User: The target is the SSB domain of single-stranded DNA-binding protein 3 from Clostridium acetobutylicum: MNKVVLIGRLTKDPELKFTPGTGTAVASFTLAVDRRFKKEGQQEADFIPIVVWGKQAESTANYMSKGKLMGVSGRIQTRSYDAKDGTRRYVTEIVAEEVQFLE

The starting design is a 71-residue minibinder: DRYLRLAARLVKNSKNETTAAEFLTVLLEDLAASTSRREADRTYRKMERLFTDPEAKRYFRREVREILRRA

Predicted structure:
């Protein structure tokens, strides 16, 4: 089972791109998700990278902006790539299956 | 009141009512932590009425029961 359900606020406007071959829309953004138990001196939210594909990506970019509340249902995905400096980089992100615009 | 507005939006906009119930479990945790047991119970009953699909209702009831058991 690989399932994530999140509600949080965008830290910045979504970045919308289109793939070179198929022209498929991809939206990328970070969701700030408040922690249930907040302690003085500790980070009060988790910052979760989200990727949305297709028509939902376009809708997200059209309706959402920094600070707005959003729901994301999807799965955790890991990937890697070679950075320009020659190092191997590893990314963990949420690939959205369904999004909800709550503000 | 805020929780009910969010719940109504989630039920209306989700692909299916089961997915809406999954989103609502996130809200139920926050609701249980932020209000009295009596007020949470009233809100839970109102939220349940939003669902028309029996499977989504059963899932929602189960999740509410689990959250209240842990409280």
């Amino acid at each position: 089972m690989n399932k994530v359900v999140l509600i949080g606020r965008l830290t910045k406007d979504p970045e919308l791109k289109f793939t070179p071959g198929t022209g498929t829309a991809v939206a990328s953004f970070t969701l700030a998700v408040d922690r249930r138990f907040k302690k003085e001196g500790q980070q009060e939210a988790d910052f979760i990278p989200i990727v949305v594909w297709g028509k939902q990506a376009e809708s997200t970019a059209n309706y959402m902006s920094k600070g707005k509340l959003m729901g994301v249902s999807g799965r955790i995905q890991t990937r890697s790539y070679d950075a320009k400096d020659g190092t191997r980089r590893y990314v963990t992100e949420i690939v959205a299956e369904e999004v909800q615009f709550l503000e | 009141d805020r929780y009910l507005r969010l719940a109504a939006r989630l039920v209306k906009n989700s692909k299916n009512e089961t997915t809406a119930a999954e989103f609502l479990t996130v809200l139920l945790e926050d609701l249980a932590a932020s209000t009295s047991r009596r007020e949470a119970d009233r809100t839970y009953r109102k939220m349940e009425r939003l669902f028309t699909d029996p499977e989504a209702k059963r899932y929602f009831r189960r999740e509410v029961r689990e959250i209240l058991r842990r409280a």

Where do they meet?

Expert: The site lies mostly on the target's strands, where V5, I7, L69 and G71 form a nonpolar surface bordered by K3 and the stretch from E97 to E103. The binder's second helix lays F23, V26 and L27 on this surface. Its first helix contributes L6, R9, L10 and N13, and its connecting loop brings S14 and K15 up to target E98.

None of these binders has been made or assayed, so all structures and outcomes are predictions.

User: What does the first step, L6→Y/L10→I, do?

Expert: It gives a better predicted binder, which becomes the parent sequence. Binder L6 touches only target L69, whereas tyrosine also reaches L102 and E103 and hydrogen-bonds to the latter. Binder I10 rests against target Q100 and L102, as leucine did. The tyrosine's reach and hydroxyl may explain the gain, but the two mutations are not tested separately.

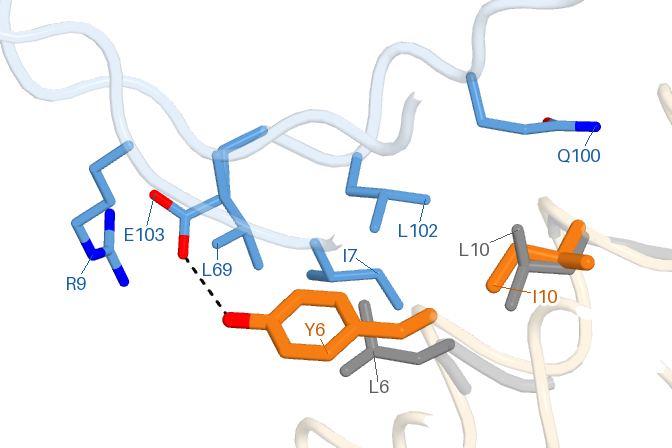
L6→Y/L10→I near target L69, Q100, L102 and E103, with old side chains gray, new ones orange and target residues blue. Only one of the repeated predictions is pictured each time, with dashes for its possible hydrogen bonds; the description keeps to bonds found in a majority of the models.

User: How about R9→I/K15→H?

Expert: The rank is about the same, so the parent sequence stays. Isoleucine at binder position 9 keeps arginine's contact with target L102 but cannot make its hydrogen bond to the F101 backbone. In the loop, histidine hydrogen-bonds to target E98, replacing a bond from the lysine's backbone. The arginine's bond appears dispensable here.

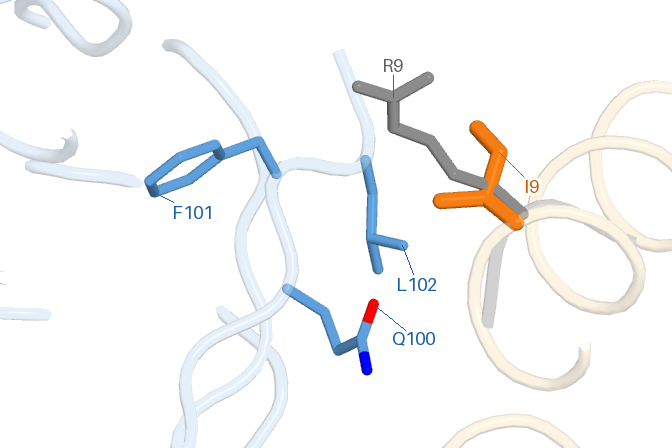
R9→I beside target Q100, F101 and L102.

User: And E22→F/F23→I, in the second helix?

Expert: This pair ranks far lower and is dropped. Binder E22 forms a salt bridge with target K3, while F23 spreads over target V5, G71, V72, S73, E98 and Q100. The mutant has no reliable placement. Glycine leaves room on a strand that a flat ring may cover better than a short, branched isoleucine, though either mutation could be responsible.

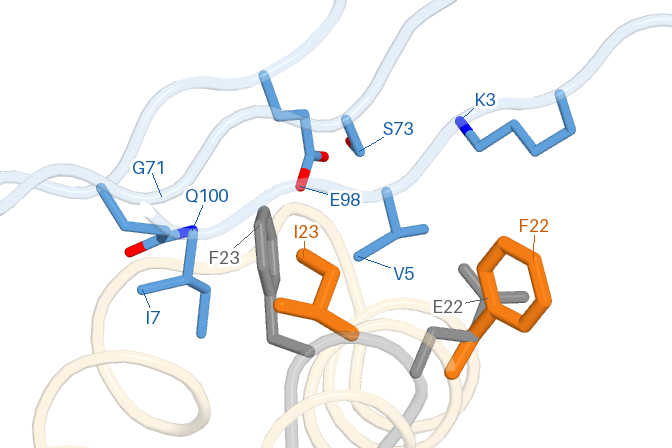
E22→F/F23→I with target K3, V5, G71 and S73.

User: What does K15→R do alone?

Expert: It leaves the score essentially level and is not kept. Arginine retains the loop's backbone bond to target E98, adds packing and a salt bridge there, and bonds to the target's E97 backbone. Binder S14 meanwhile loses its bond to E98, which may offset the additions.

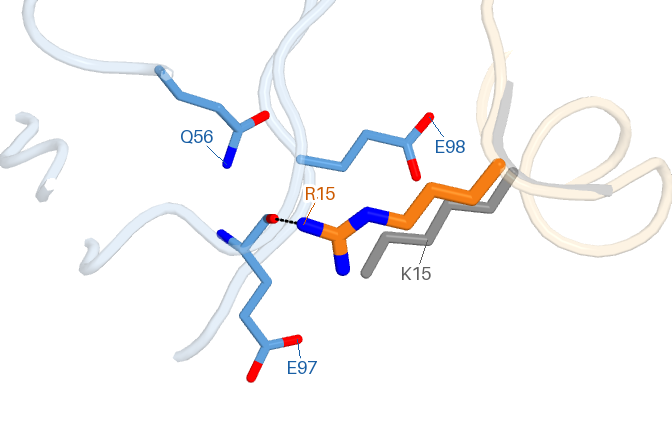
K15→R near target Q56, E97 and E98.

User: What comes of R9→F/I10→N?

Expert: A much poorer predicted binder. In the parent sequence both residues lean on target L102, and I10 also meets Q100; the mutant's contacts are too uncertain to describe. Since position 9 has already accepted a nonpolar residue, the polar asparagine at 10 is the likelier cause, although the bulky phenylalanine may contribute.

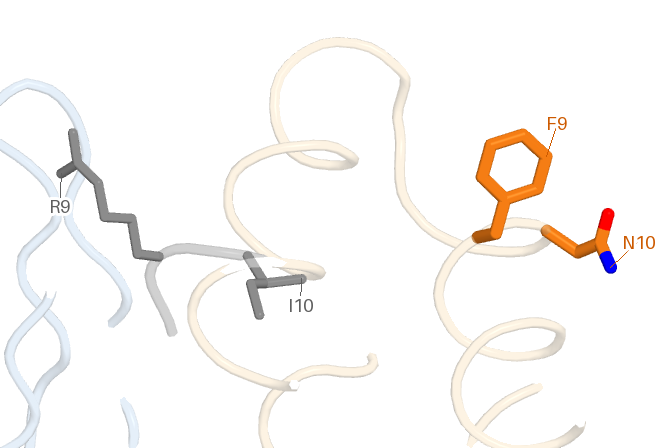
R9→F/I10→N, with the old binder overlaid on the new pose.

User: How does F23→Y fare?

Expert: It roughly ties with the parent sequence, so phenylalanine stays. The ring still covers target V5, G71 and V72, and tyrosine adds hydrogen bonds to target S73 and E98, while binder S14 loses its bond to E98. Burying a hydroxyl means stripping away its water, and the new bonds may only repay that cost.

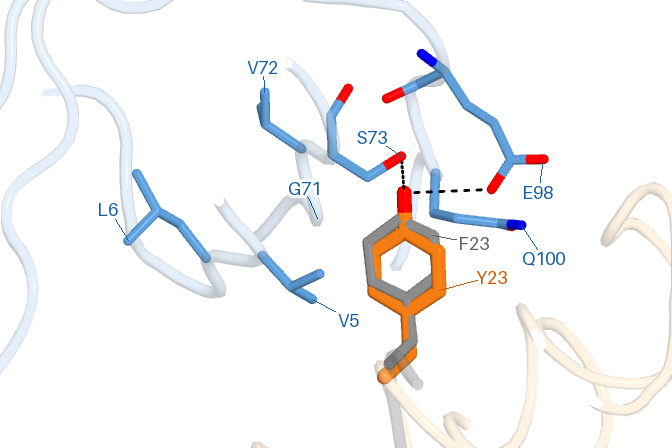
F23→Y among target V5, G71, V72, S73 and E98.

User: What about Y6→K/E22→D/V26→W?

Expert: That combination is inferior by the score. It alters three contacts together: binder Y6 with target L69, L102 and E103, binder E22 with target K3, and binder V26 with target V5 and I7. No dependable arrangement emerges. Aspartate may be too short or tryptophan too large, but this step cannot separate the causes.

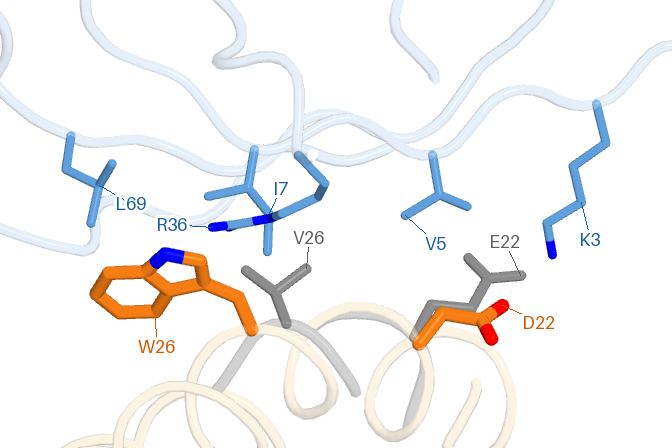
E22→D/V26→W near target K3, V5 and I7, with the old binder overlaid on the new pose.

User: And I10→Y/F23→Q?

Expert: The design ranks far lower, and where it sits on the target is unclear. A large ring replaces the compact isoleucine against target Q100 and L102, and a flexible amide replaces the ring over target V5 and G71. Crowding at the first site and lost nonpolar packing at the second are both plausible.

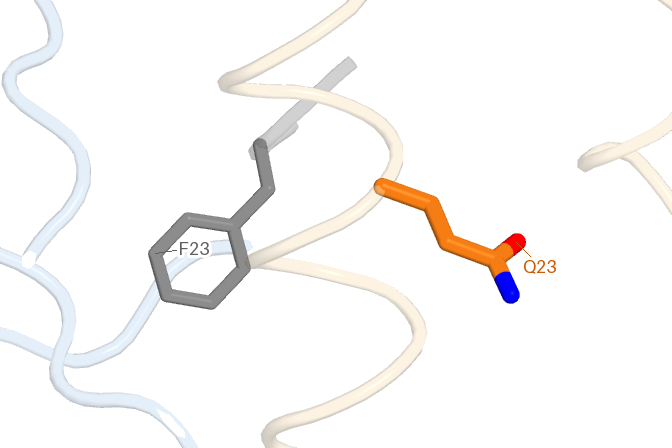
F23→Q, with the old binder superimposed on the new pose.

User: What happens with E22→W?

Expert: Predicted binding hardly changes, and the parent sequence stands. The salt bridge to target K3 gives way to tryptophan packing against K3 and V5. Position 22 thus accepts a large aromatic residue, which suggests that F23→I was the main problem in E22→F/F23→I.

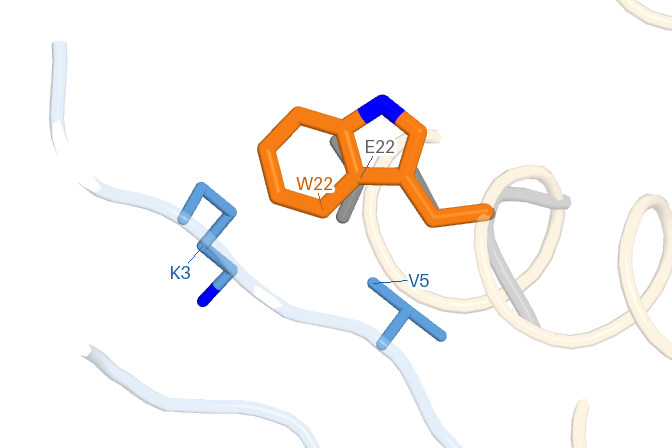
E22→W beside target K3 and V5.

User: What is the result of Y6→R/S14→Y?

Expert: It is far inferior by the score. The parent sequence has hydrogen bonds from Y6 to target E103 and from S14 to target E98 and Q100, while the mutant cannot be placed with confidence. Tyrosine may not fit where the small loop serine sits, but this pair alone cannot assign the blame.

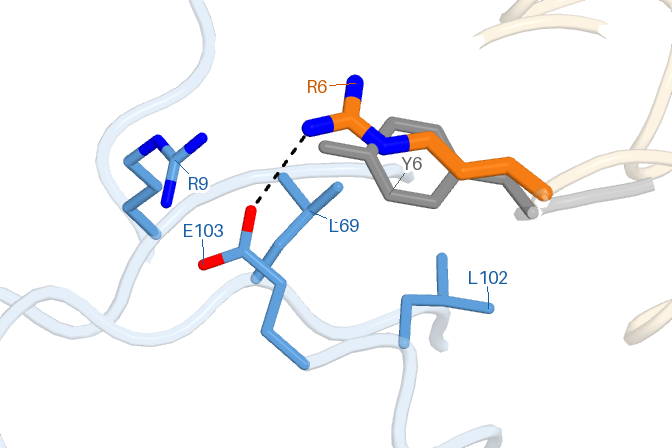
Y6→R with target R9, L69, L102 and E103.

User: How about T19→F/V26→Y?

Expert: This is a much poorer predicted binder. In the second helix, T19 only grazes target E98, and V26 fits against target V5 and I7. The new contacts are unresolved, but either added ring might hold the helix away from the strands.

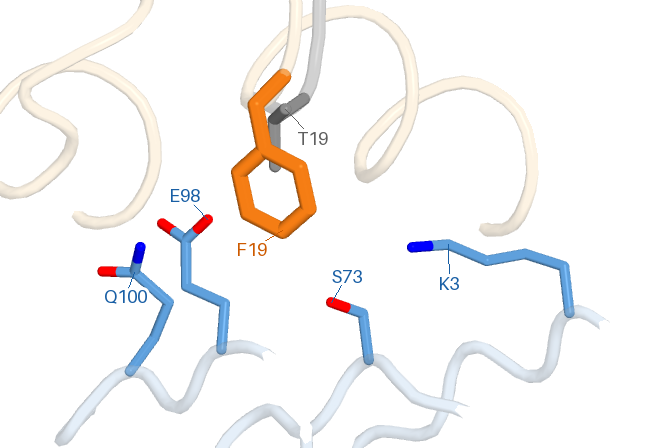
T19→F near target K3, S73, E98 and Q100.

User: And S14→I/F23→S?

Expert: It ranks far below the parent sequence, with no trustworthy pose. Isoleucine cannot make serine's hydrogen bonds to target E98 and Q100, and serine at binder position 23 cannot cover the surface around target G71. Every variant so far without a ring at 23 has fallen sharply, though each carries another mutation.

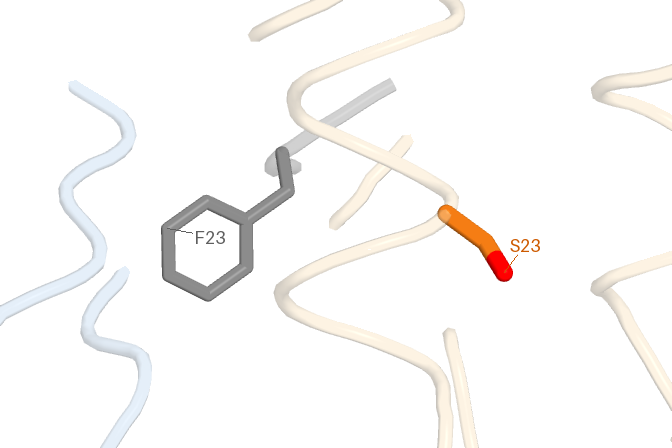
F23→S, with the old binder laid over the new pose.

User: What does S14→N do by itself?

Expert: It makes a poorer predicted binder, whose placement is uncertain. Asparagine can hydrogen-bond, yet it does not stand in for serine beside target E98 and Q100. All three larger residues tried at this loop position accompany a decline, so space may be tight.

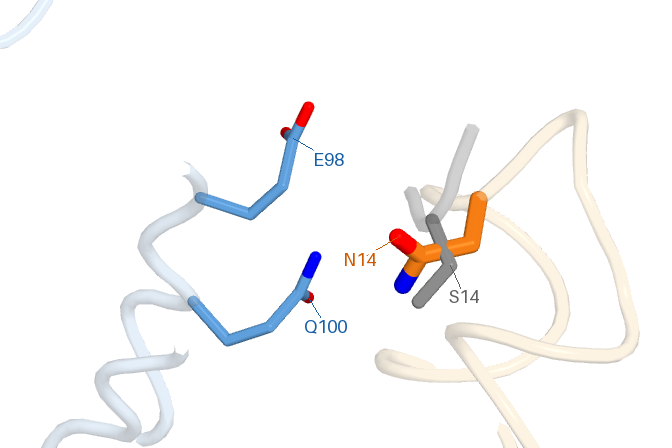
S14→N beside target E98 and Q100.

User: And I10→H by itself?

Expert: The rank drops a long way. Isoleucine's packing on target Q100 and L102 has no reliably modelled replacement. This step isolates position 10, and together with the asparagine and tyrosine variants it suggests a need for an aliphatic side chain.

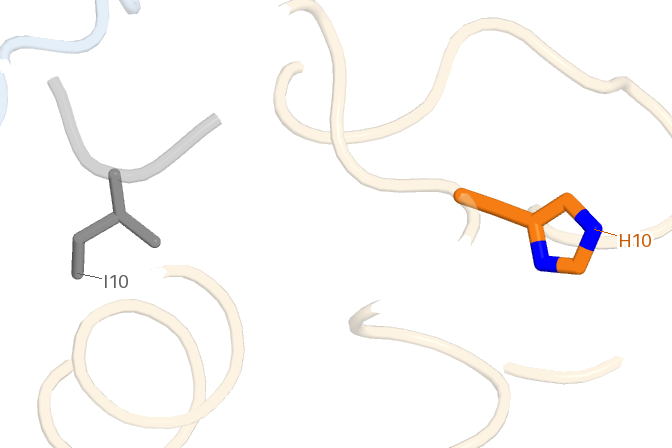
I10→H, with the old binder overlaid on the new pose.

User: What about Y6→D/K15→M?

Expert: By the score, it is inferior. Aspartate only brushes target L69 and L102 and loses the bond to E103. Methionine lies against target E98 without the earlier backbone bond. A short, negative side chain seems ill suited near target E103, although methionine may share the blame.

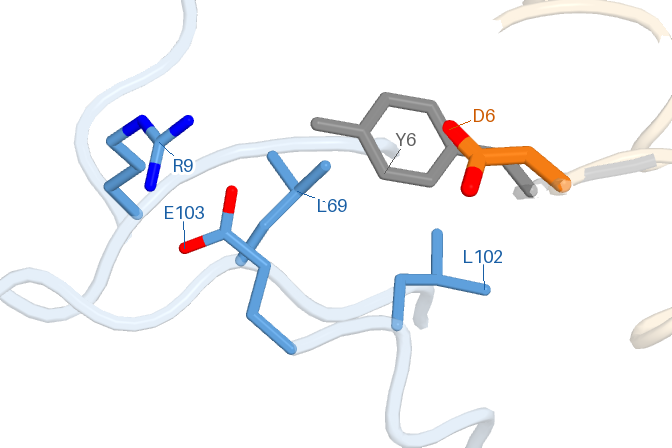
Y6→D near target R9, L69, L102 and E103.

User: How does Y6→R fare alone?

Expert: It ranks slightly higher and becomes the parent sequence. Arginine keeps contact with target L69 and replaces the hydrogen bond to E103 with a salt bridge. It also approaches the target's positive R9, which may limit the gain. The result points to S14→Y as the damaging part of Y6→R/S14→Y.

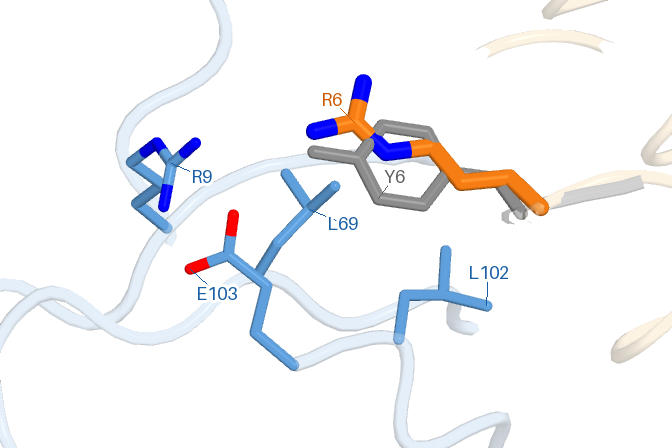
Y6→R beside target R9, L69, L102 and E103.

User: What does D30→Y/S34→R do, further along the second helix?

Expert: It makes no clear difference to the rank and is not adopted. Neither original residue has a steady target contact. Binder Y30 now touches target L69, and binder R34 forms a salt bridge with target D34 while nearing target R9. Binder R6 loses its own contact with L69, so gains and losses may cancel.

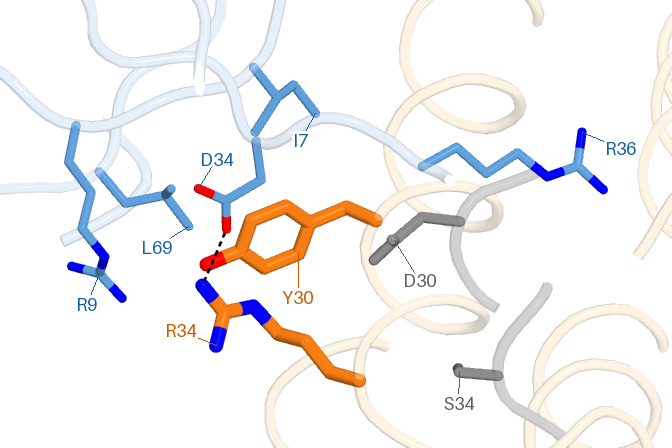
D30→Y/S34→R with target R9, D34, R36 and L69.

User: And R6→Y/K15→R/S34→R?

Expert: This is a far better predicted binder, and all three mutations enter the parent sequence. Binder Y6 trades arginine's salt bridge for a hydrogen bond to target E103 and broader packing. Where K15 scarcely reached target E98, R15 bonds to the target's E97 backbone. Binder R34 again pairs with target D34, this time without approaching target R9.

The design differs from the level K15→R variant only by S34→R, so that mutation matters in this setting. Its benefit seems to depend on the other residues, since D30→Y/S34→R brought none.

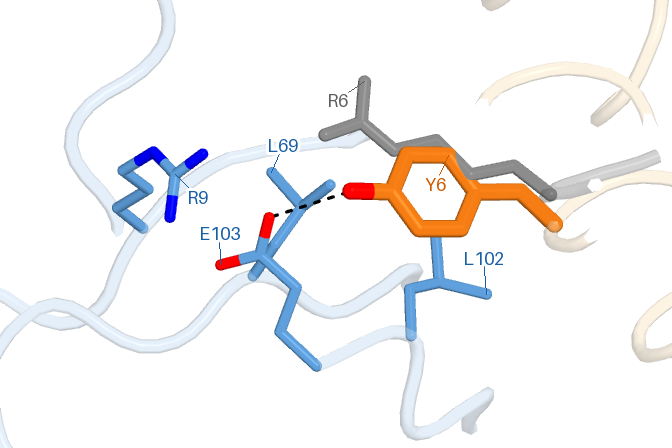
R6→Y near target R9, L69, L102 and E103.

User: What comes of S14→A/T25→A?

Expert: It is slightly superior by the score and is carried forward. Alanine at binder position 14 gives up the hydrogen bonds to target E98 and Q100 and only skims them, while binder R15 and F23 gain packing on E98. Position 25, in the second helix, has no steady target contact before or after. The contacts do not clearly explain the gain, but small size appears to matter more than hydrogen bonding at 14.

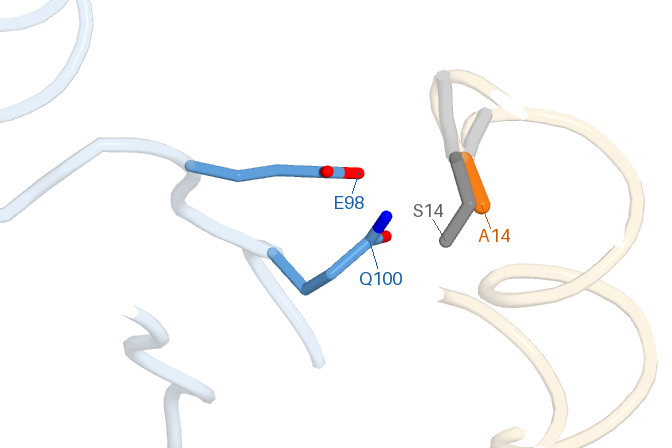
S14→A beside target E98 and Q100.

User: Which design is best overall?

Expert: The one from that step: DRYLRYAARIVKNARNETTAAEFLAVLLEDLAARTSRREADRTYRKMERLFTDPEAKRYFRREVREILRRA

It carries L6→Y/L10→I/S14→A/K15→R/T25→A/S34→R and ranks far higher than the start. Confidence in its predicted interface is moderate.

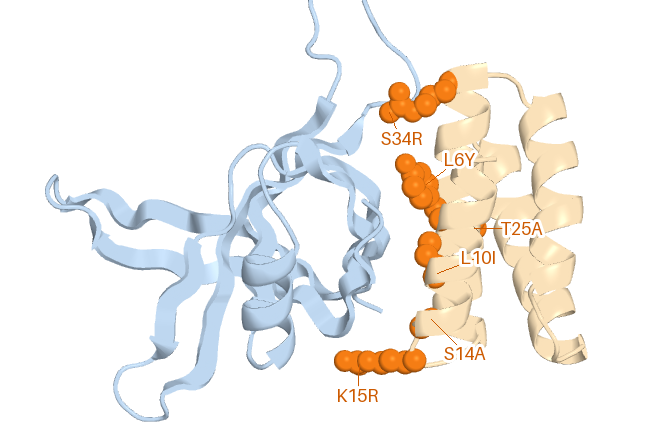
The whole final complex, with the target pale blue, the binder pale orange and side chains that differ from the start as orange spheres.

User: What does this target want from a binder?

Expert: The predictions favor a closely fitted nonpolar center. That means phenylalanine or tyrosine at binder position 23 over target V5 and G71, and isoleucine or leucine at 10 against target Q100 and L102. Binder V26 and L27 complete the packing around target I7.

At the edges, they favor tyrosine or arginine at binder position 6, long enough to touch target L69 and bond to E103, and a small alanine or serine at 14. Arginine at 34, paired with target D34, helps when binder Y6 and R15 are present. Binder positions 9, 15 and 22 tolerate some variety.

The predictions argue against polar or aromatic residues at 10 and larger ones at 14. Losing the ring at 23, placing aspartate at 6 and adding bulk at 19 or 26 also look unfavorable, though that evidence comes only from combined mutations.